The target was the transcriptional regulator MraZ from Opitutae.

Target sequence: MSANNTGKFFGEYRHSVDDKGRLTIPSQWRPELDSDANNFLALPSLTEKSVTVYPPRMIEQLYERFSQISMGNKDGQRAIRRVMSMAQNFSFDRQGRINLSEKLIKHAGLSKSVVLLGEASKFMIYDEALYDQLMAEDEASDDLADIAKDFGF

Starting binder: SSSKELSKKLDFFFFNLLGNDPGFPYESPDGKRRSIKPPFAMRQKFLKSLAESNLSDEEILEKLEKFLAKFFKKYDKHGGEEVFLKELKKLR

The two are predicted to dock like this:
């Protein structure tokens, strides 16, 4: 493994989704997912067409965040319930693959090809065509960044 | 006050501001609930720069602090940075 940090997910990896809906987790990340329970939590993104995958060590912090968002806030409570209704606990198989639920695949619009993005404490799964479109739009215009900040991003 | 403390601090930064969902939640001084995170391209370019570097945790923290200072200076309209730094101090 790179001399970079243990316990973190870095890099951009492109993979095919097989006919059974399985995709390969980069070998560079498998030690990070190999905790006591070898379990991770996949959730739909609320703000993007993507799937977020949390390692076990981040689950407590995630639940604390959900508590902060939902405290005294009916809209936050509804959003958390929706996200959790689509949550998927998952372990990778002996070949390092995961099998996302149909709910998560549909949410993110995943087709035959995906991009796996390390975000250090977690990773994301995007449809490859959508990811390429998002990156191309940012290169073409700074206005998208300004629009995002107007909505508190 | 150890390498564990540094790791928790890094996880806090990455989870709260570089995650895409739902961003860092906070209550602004006017009492409104808000959320803030860097724009997608800004986030991805920064994360890519870390992935292409062979950095120690201390070096990553230094880069994070500079990135977030620049981000908050440009994009924080409602006092999110003050709340973020207050939450960061609780990690001791």
């Amino acid at each position: 493994m790179s001399a970079n940090n243990t316990g973190k997910f870095f890099g951009e990896y492109r993979h095919s989704v097989d006919d059974k809906g399985r995709l390969t987790i980069p070998s560079q990340w498998r030690p990070e997912l190999d905790s006591d329970a070898n379990n991770f939590l996949a959730l739909p993104s609320l703000t993007e067409k993507s799937v977020t995958v949390y390692p076990p060590r981040m689950i407590e912090q995630l639940y604390e965040r959900f508590s902060q968002i939902s405290m005294g806030n009916k809209d936050g409570q509804r959003a958390i319930r929706r996200v959790m209704s689509m949550a998927q606990n998952f372990s990778f198989d002996r070949q390092g693959r995961i099998n996302l639920s149909e709910k998560l695949i549909k949410h993110a619009g995943l087709s035959k090809s995906v991009v796996l993005l390390g975000e250090a404490s977690k990773f994301m799964i995007y449809d490859e065509a959508l990811y390429d479109q998002l990156m191309a739009e940012d290169e073409a215009s700074d206005d998208l960044a300004d629009i995002a900040k107007d909505f508190g991003f | 006050s150890s390498s564990k403390e540094l790791s928790k601090k890094l996880d806090f930064f990455f989870f709260n501001l570089l995650g895409n969902d739902p961003g860092f939640p906070y209550e602004s001084p006017d009492g409104k609930r808000r959320s803030i995170k860097p724009p997608f391209a800004m986030r991805q370019k920064f994360l890519k720069s870390l992935a292409e570097s062979n950095l120690s945790d201390e070096e990553i923290l230094e880069k994070l602090e500079k990135f977030l200072a620049k981000f908050f200076k440009k994009y924080d309209k409602h006092g999110g940075e003050e709340v973020f730094l207050k939450e960061l101090k609780k990690l001791r």

All structures and binding outcomes here were computed, not measured.

## Mutant 1

Relative to the starting design, F to H at position 15, F to S at 40 and R to K at 43 made a far poorer predicted binder. In the binder's first helix, F15 had rested against target Y54, M58, Q61, L62 and R65. In its second, F40 had met target Y126, Y131, L134 and M135, while R43 paired with target E48. No reliable binding geometry emerged. Losing hydrophobic bulk was a plausible cause, though no replacement was tested alone.

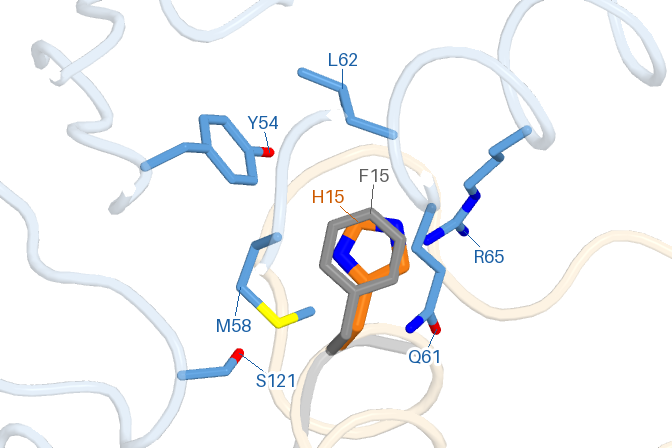
F to H at position 15 near target Y54, M58 and R65, with the old side chain gray, the new one orange and target residues blue. Throughout, dashed lines are the polar contacts of just the one model drawn; some don't hold up in repeat predictions, and the text doesn't count them.

## Mutant 2

With D to G at position 21, predicted affinity increased. The loop aspartate had hydrogen-bonded to the backbone of target L46 and T47, whereas glycine made no lasting contact. The binder shifted, its S7 gaining hydrogen bonds to target K8 and its D11 reaching target S121. Glycine's flexibility may have allowed a better overall fit. This mutant became the incumbent, the design to beat.

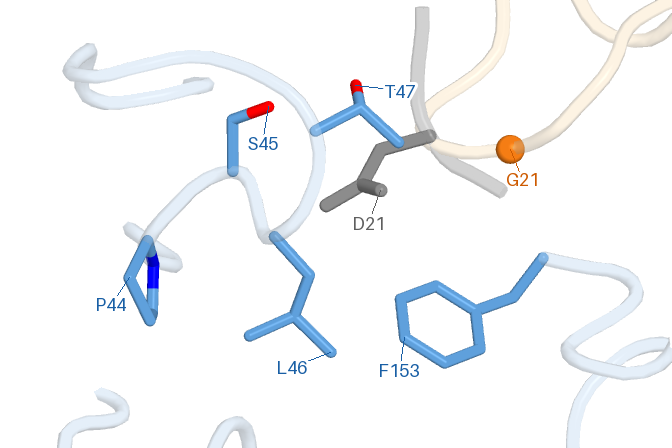
D to G at position 21, near target S45, L46 and T47.

## Mutant 3

Combining L to G at position 10, K to S at 37 and K to R at 77 gave a large predicted regression. Binder L10 had leaned on target K8, while K37 had no stable partner and K77 only grazed target D146. The complex could not be modelled with confidence. Glycine may have destabilized the first helix, but its effect was not isolated.

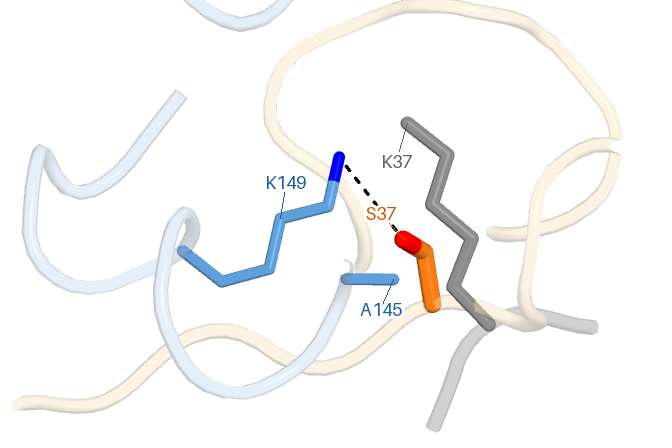
K to S at position 37, with target A145 and K149.

## Mutant 4

Given L to I at position 10 alone, the binder was predicted to hold MraZ much more loosely. Isoleucine still touched target K8, but in the second helix, binder Q44 lost its hydrogen bond to target E119 and L47 left target F10. The branched side chain may have altered how the helices sat in this design.

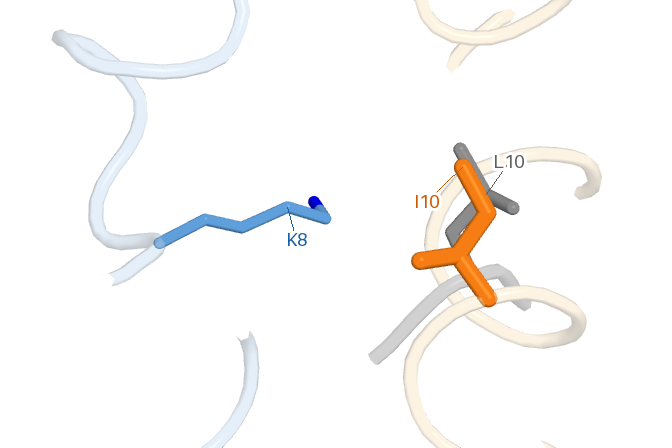
L to I at position 10, beside target K8.

## Mutant 5

Replacing K with Q at position 63 was expected to weaken the complex. Neither residue, in the binder's third helix, consistently touched MraZ. New backbone hydrogen bonds joined binder N20 to target T47 and binder L55 to target N5, so the contacts did not explain the decline.

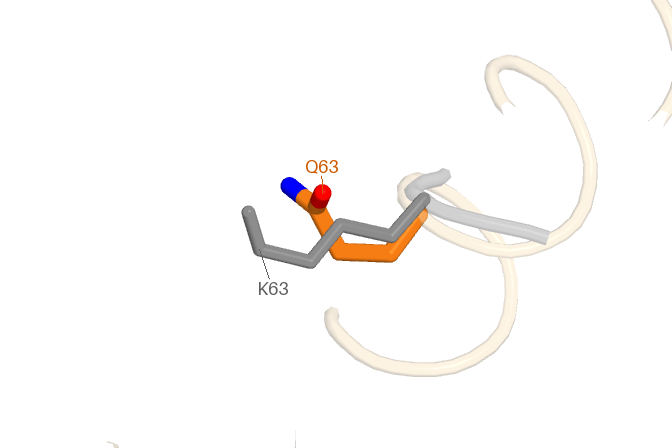
K to Q at position 63, with no target residue close enough to draw.

## Mutant 6

With F to L at position 12, F to Y at 14 and L to E at 55 in place, predicted binding was far weaker than the incumbent's. Binder F12 had covered target M58 and Q61, F14 had met target A120, and the loop backbone at L55 had bonded to target A3. No dependable arrangement remained, and the blame could not be apportioned.

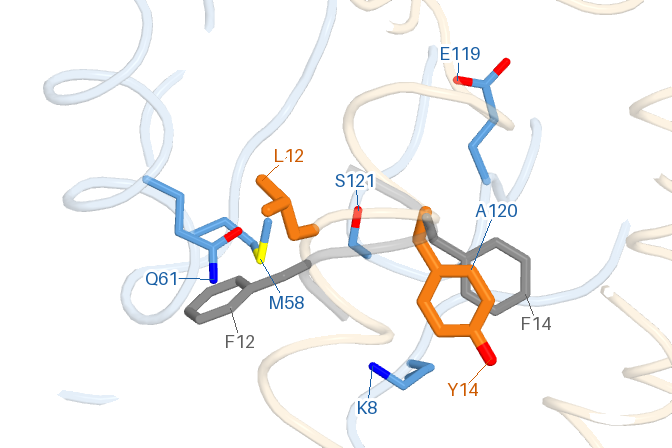
F to Y at position 14 and F to L at 12, near target M58, Q61 and A120.

## Mutant 7

Relative to the incumbent, F to S at position 14, Q to V at 44 and K to L at 70 made a better predicted binder. Where phenylalanine had rested on target A120, serine hydrogen-bonded to target K122 and the backbone of E119. A small polar residue seemed to suit this loop.

Binder V44 gave up glutamine's bond to target E119 but added Y131 to its contact with M135. In the third helix, L70 reached target I147, D150 and F151, where lysine had found no steady partner. The binder also shifted, so credit could not be divided. All three replacements entered the new incumbent.

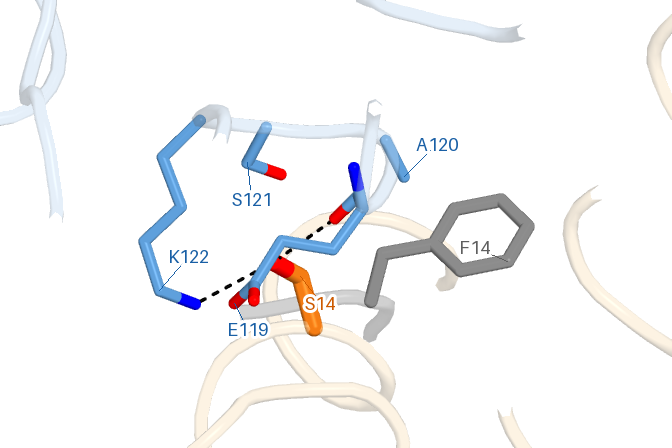
F to S at position 14, beside target E119, A120, S121 and K122.

## Mutant 8

With L to I at position 10, N to H at 16 and K to Q at 63, predicted affinity rose. Binder I10 kept target K8 but lost A120, H16 preserved asparagine's hydrogen bond to target R65, and Q63 brushed target F151. Binder S14 gained a bond to the backbone of target S121, and D57 formed a salt bridge with target K8.

The replacements at 10 and 63 had each fared worse alone, so either the changed background or their combination with H16 presumably mattered. This mutant became the incumbent.

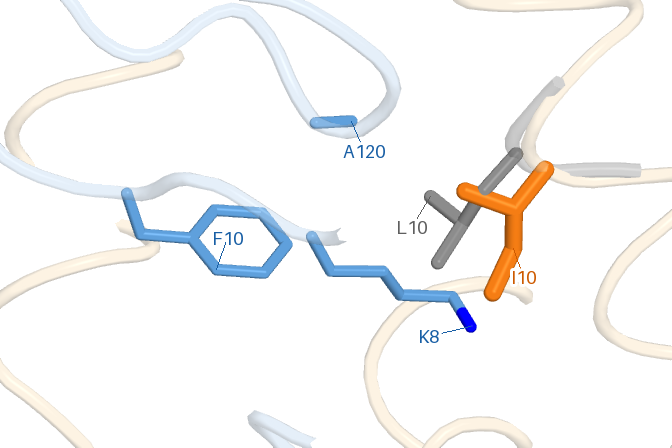
L to I at position 10, near target K8, F10 and A120.

## Mutant 9

Combining S to M at position 1, S to K at 53 and L to I at 91 brought no appreciable predicted change. These loop positions lacked steady target contacts before and after. Binder F15 lost touch with target Y54, M58 and Q61 without evident cost. The incumbent stayed.

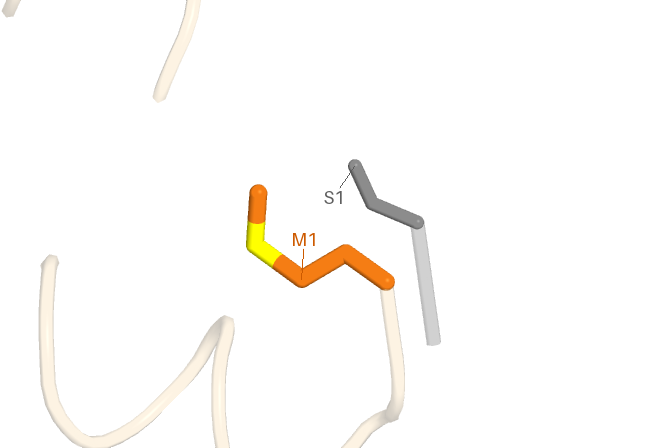
S to M at position 1, with no target residue within drawing range.

## Mutant 10

Given D to Y at position 11, L to Y at 50 and F to M at 67, the binder was predicted to bind far more loosely. Binder Y11 hydrogen-bonded to target R57 but could not reproduce aspartate's salt bridge, and the bond to target S121 disappeared. Y50 still met target F10, and M67 still met target F151. Binder S7 and I10 both lost target K8. The missing charge was one plausible cause.

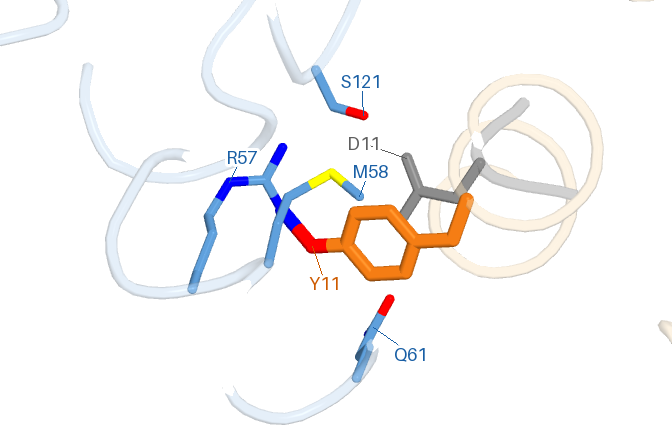
D to Y at position 11, among target R57, M58, Q61 and S121.

## Mutant 11

Replacing S with K at position 53 was expected to leave the complex about as strong. Neither loop residue engaged MraZ, which probably explained the tolerance, although binder H16 lost its bond to target R65. The replacement was not kept.

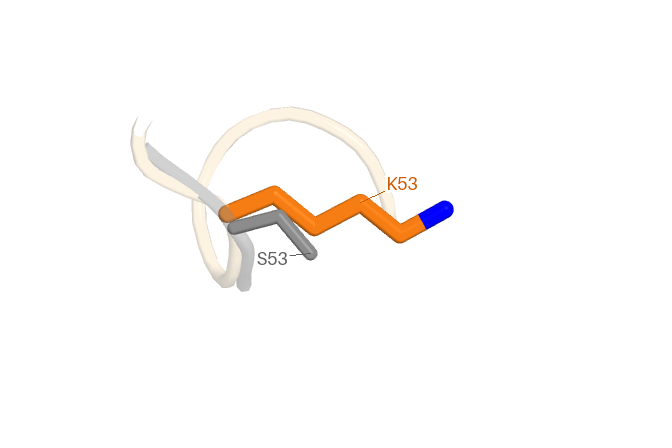
S to K at position 53, with no target residue near enough to show.

## Mutant 12

With S to T at position 14, N to H at 20 and L to I at 47 in place, modelled binding was much weaker. Binder T14 bonded to target S121 and K122 but lost serine's link to the E119 backbone. In the loop, H20 traded asparagine's bonds to target S45, T47 and S50 for bonds to P44, L46 and T52. I47 retained target L117 and E119. Larger side chains at 14 and 20 may have disrupted closely fitted polar sites.

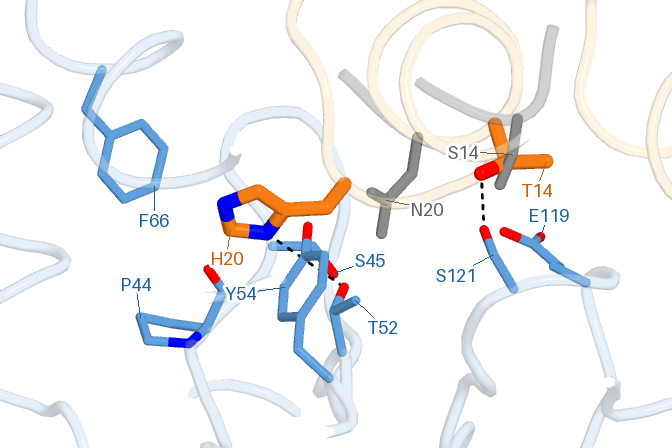
N to H at position 20 and S to T at 14, with target P44, S45, T52, E119 and S121.

## Mutant 13

Relative to the incumbent, Y to L at position 75 made a poorer predicted binder. The third-helix tyrosine had lain against target D143 and I147, while leucine only skimmed L144. The aromatic ring probably covered this target helix better.

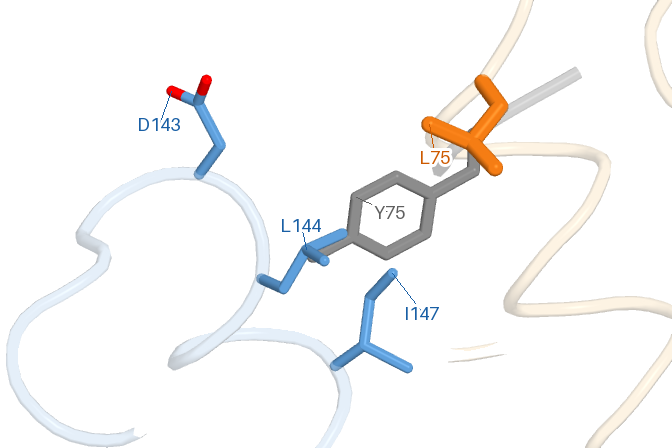
Y to L at position 75, near target D143, L144 and I147.

## Mutant 14

With F to M at position 72, predicted affinity fell. Neither residue steadily touched MraZ, yet nearby binder K74 lost its salt bridge to target D143, and N20 its bond to target S50. Phenylalanine may have supported the third helix's placement.

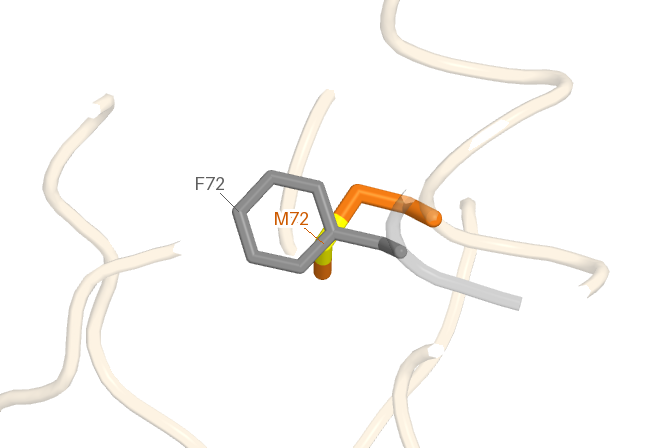
F to M at position 72, with no target residue close enough to appear.

## Mutant 15

Combining D to N at position 11, L to M at 50 and K to R at 66 gave a predicted regression. Binder N11 bonded to target Q61 and S121 but lacked the salt bridge to R57. M50 retained target F10, and R66 bonded to the backbone of target D150, where lysine had only grazed F151. As in mutant 10, the charge at 11 seemed important, though it was never tested separately.

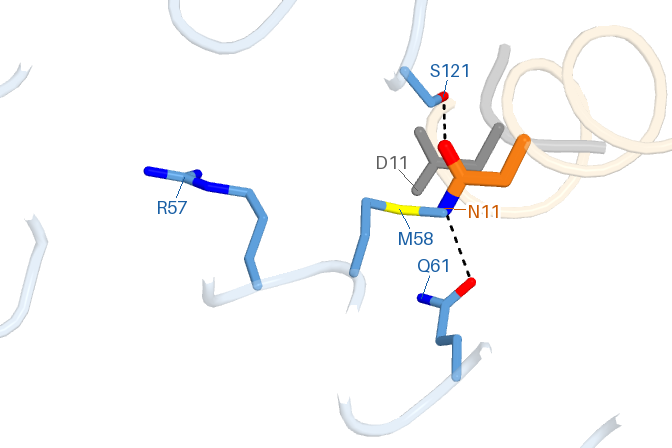
D to N at position 11, beside target R57, Q61 and S121.

## Mutant 16

Given S to E at position 3, F to E at 15 and Y to L at 75, the binder was predicted to bind more loosely. Position 3 stayed out of contact. Binder E15 formed salt bridges with target R65 and K122 and a hydrogen bond to Y54, but abandoned M58, Q61 and L62. L75 met target A148 and F153 instead of D143 and I147. Since that leucine had already fared worse alone, glutamate's own effect remained uncertain.

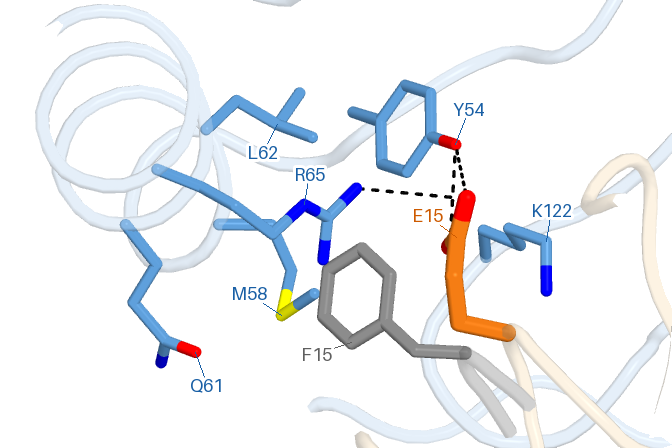
F to E at position 15, near target Y54, M58, R65 and K122.

## What MraZ wanted

Mutant 8 was the best design, predicted to bind far better than the start through a confidently modelled interface. It carried I10, S14, H16, G21, V44, Q63 and L70.

Final binder: SSSKELSKKIDFFSFHLLGNGPGFPYESPDGKRRSIKPPFAMRVKFLKSLAESNLSDEEILEQLEKFLALFFKKYDKHGGEEVFLKELKKLR

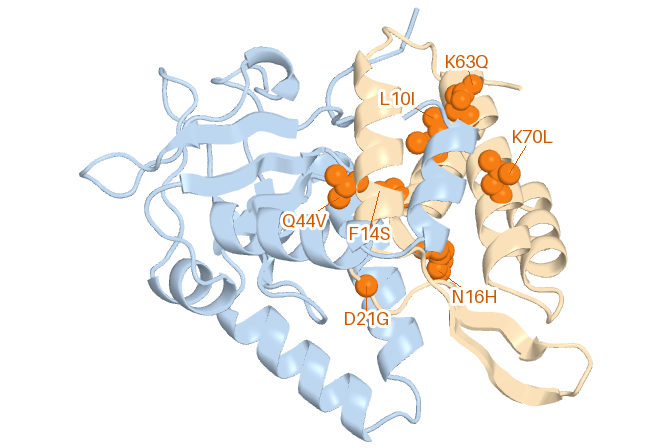
The final complex, with the target pale blue, the binder pale orange and side chains differing from the start as orange spheres.

The predictions favored hydrophobic coverage of the target's helices: binder F15 near M58 and L62, F40 and V44 near Y131 and M135, and F67, L70 and Y75 along I147 and F151. Target loops appeared to prefer compact polar partners, with binder S14 beside E119 to K122, and N20, followed by a flexible G21, beside S45 to S50. Binder D11, R43, D57 and K74 supplied opposite charges to target R57, E48, K8 and D143, respectively.

The predictions argued against replacing binder F72 with methionine or Y75 with leucine. With less certainty, because the replacements came in groups, they disfavored neutralizing D11, enlarging S14 or N20, and making F15 or F40 polar. Positions 10 and 63 depended on context and were best judged alongside the rest of the design.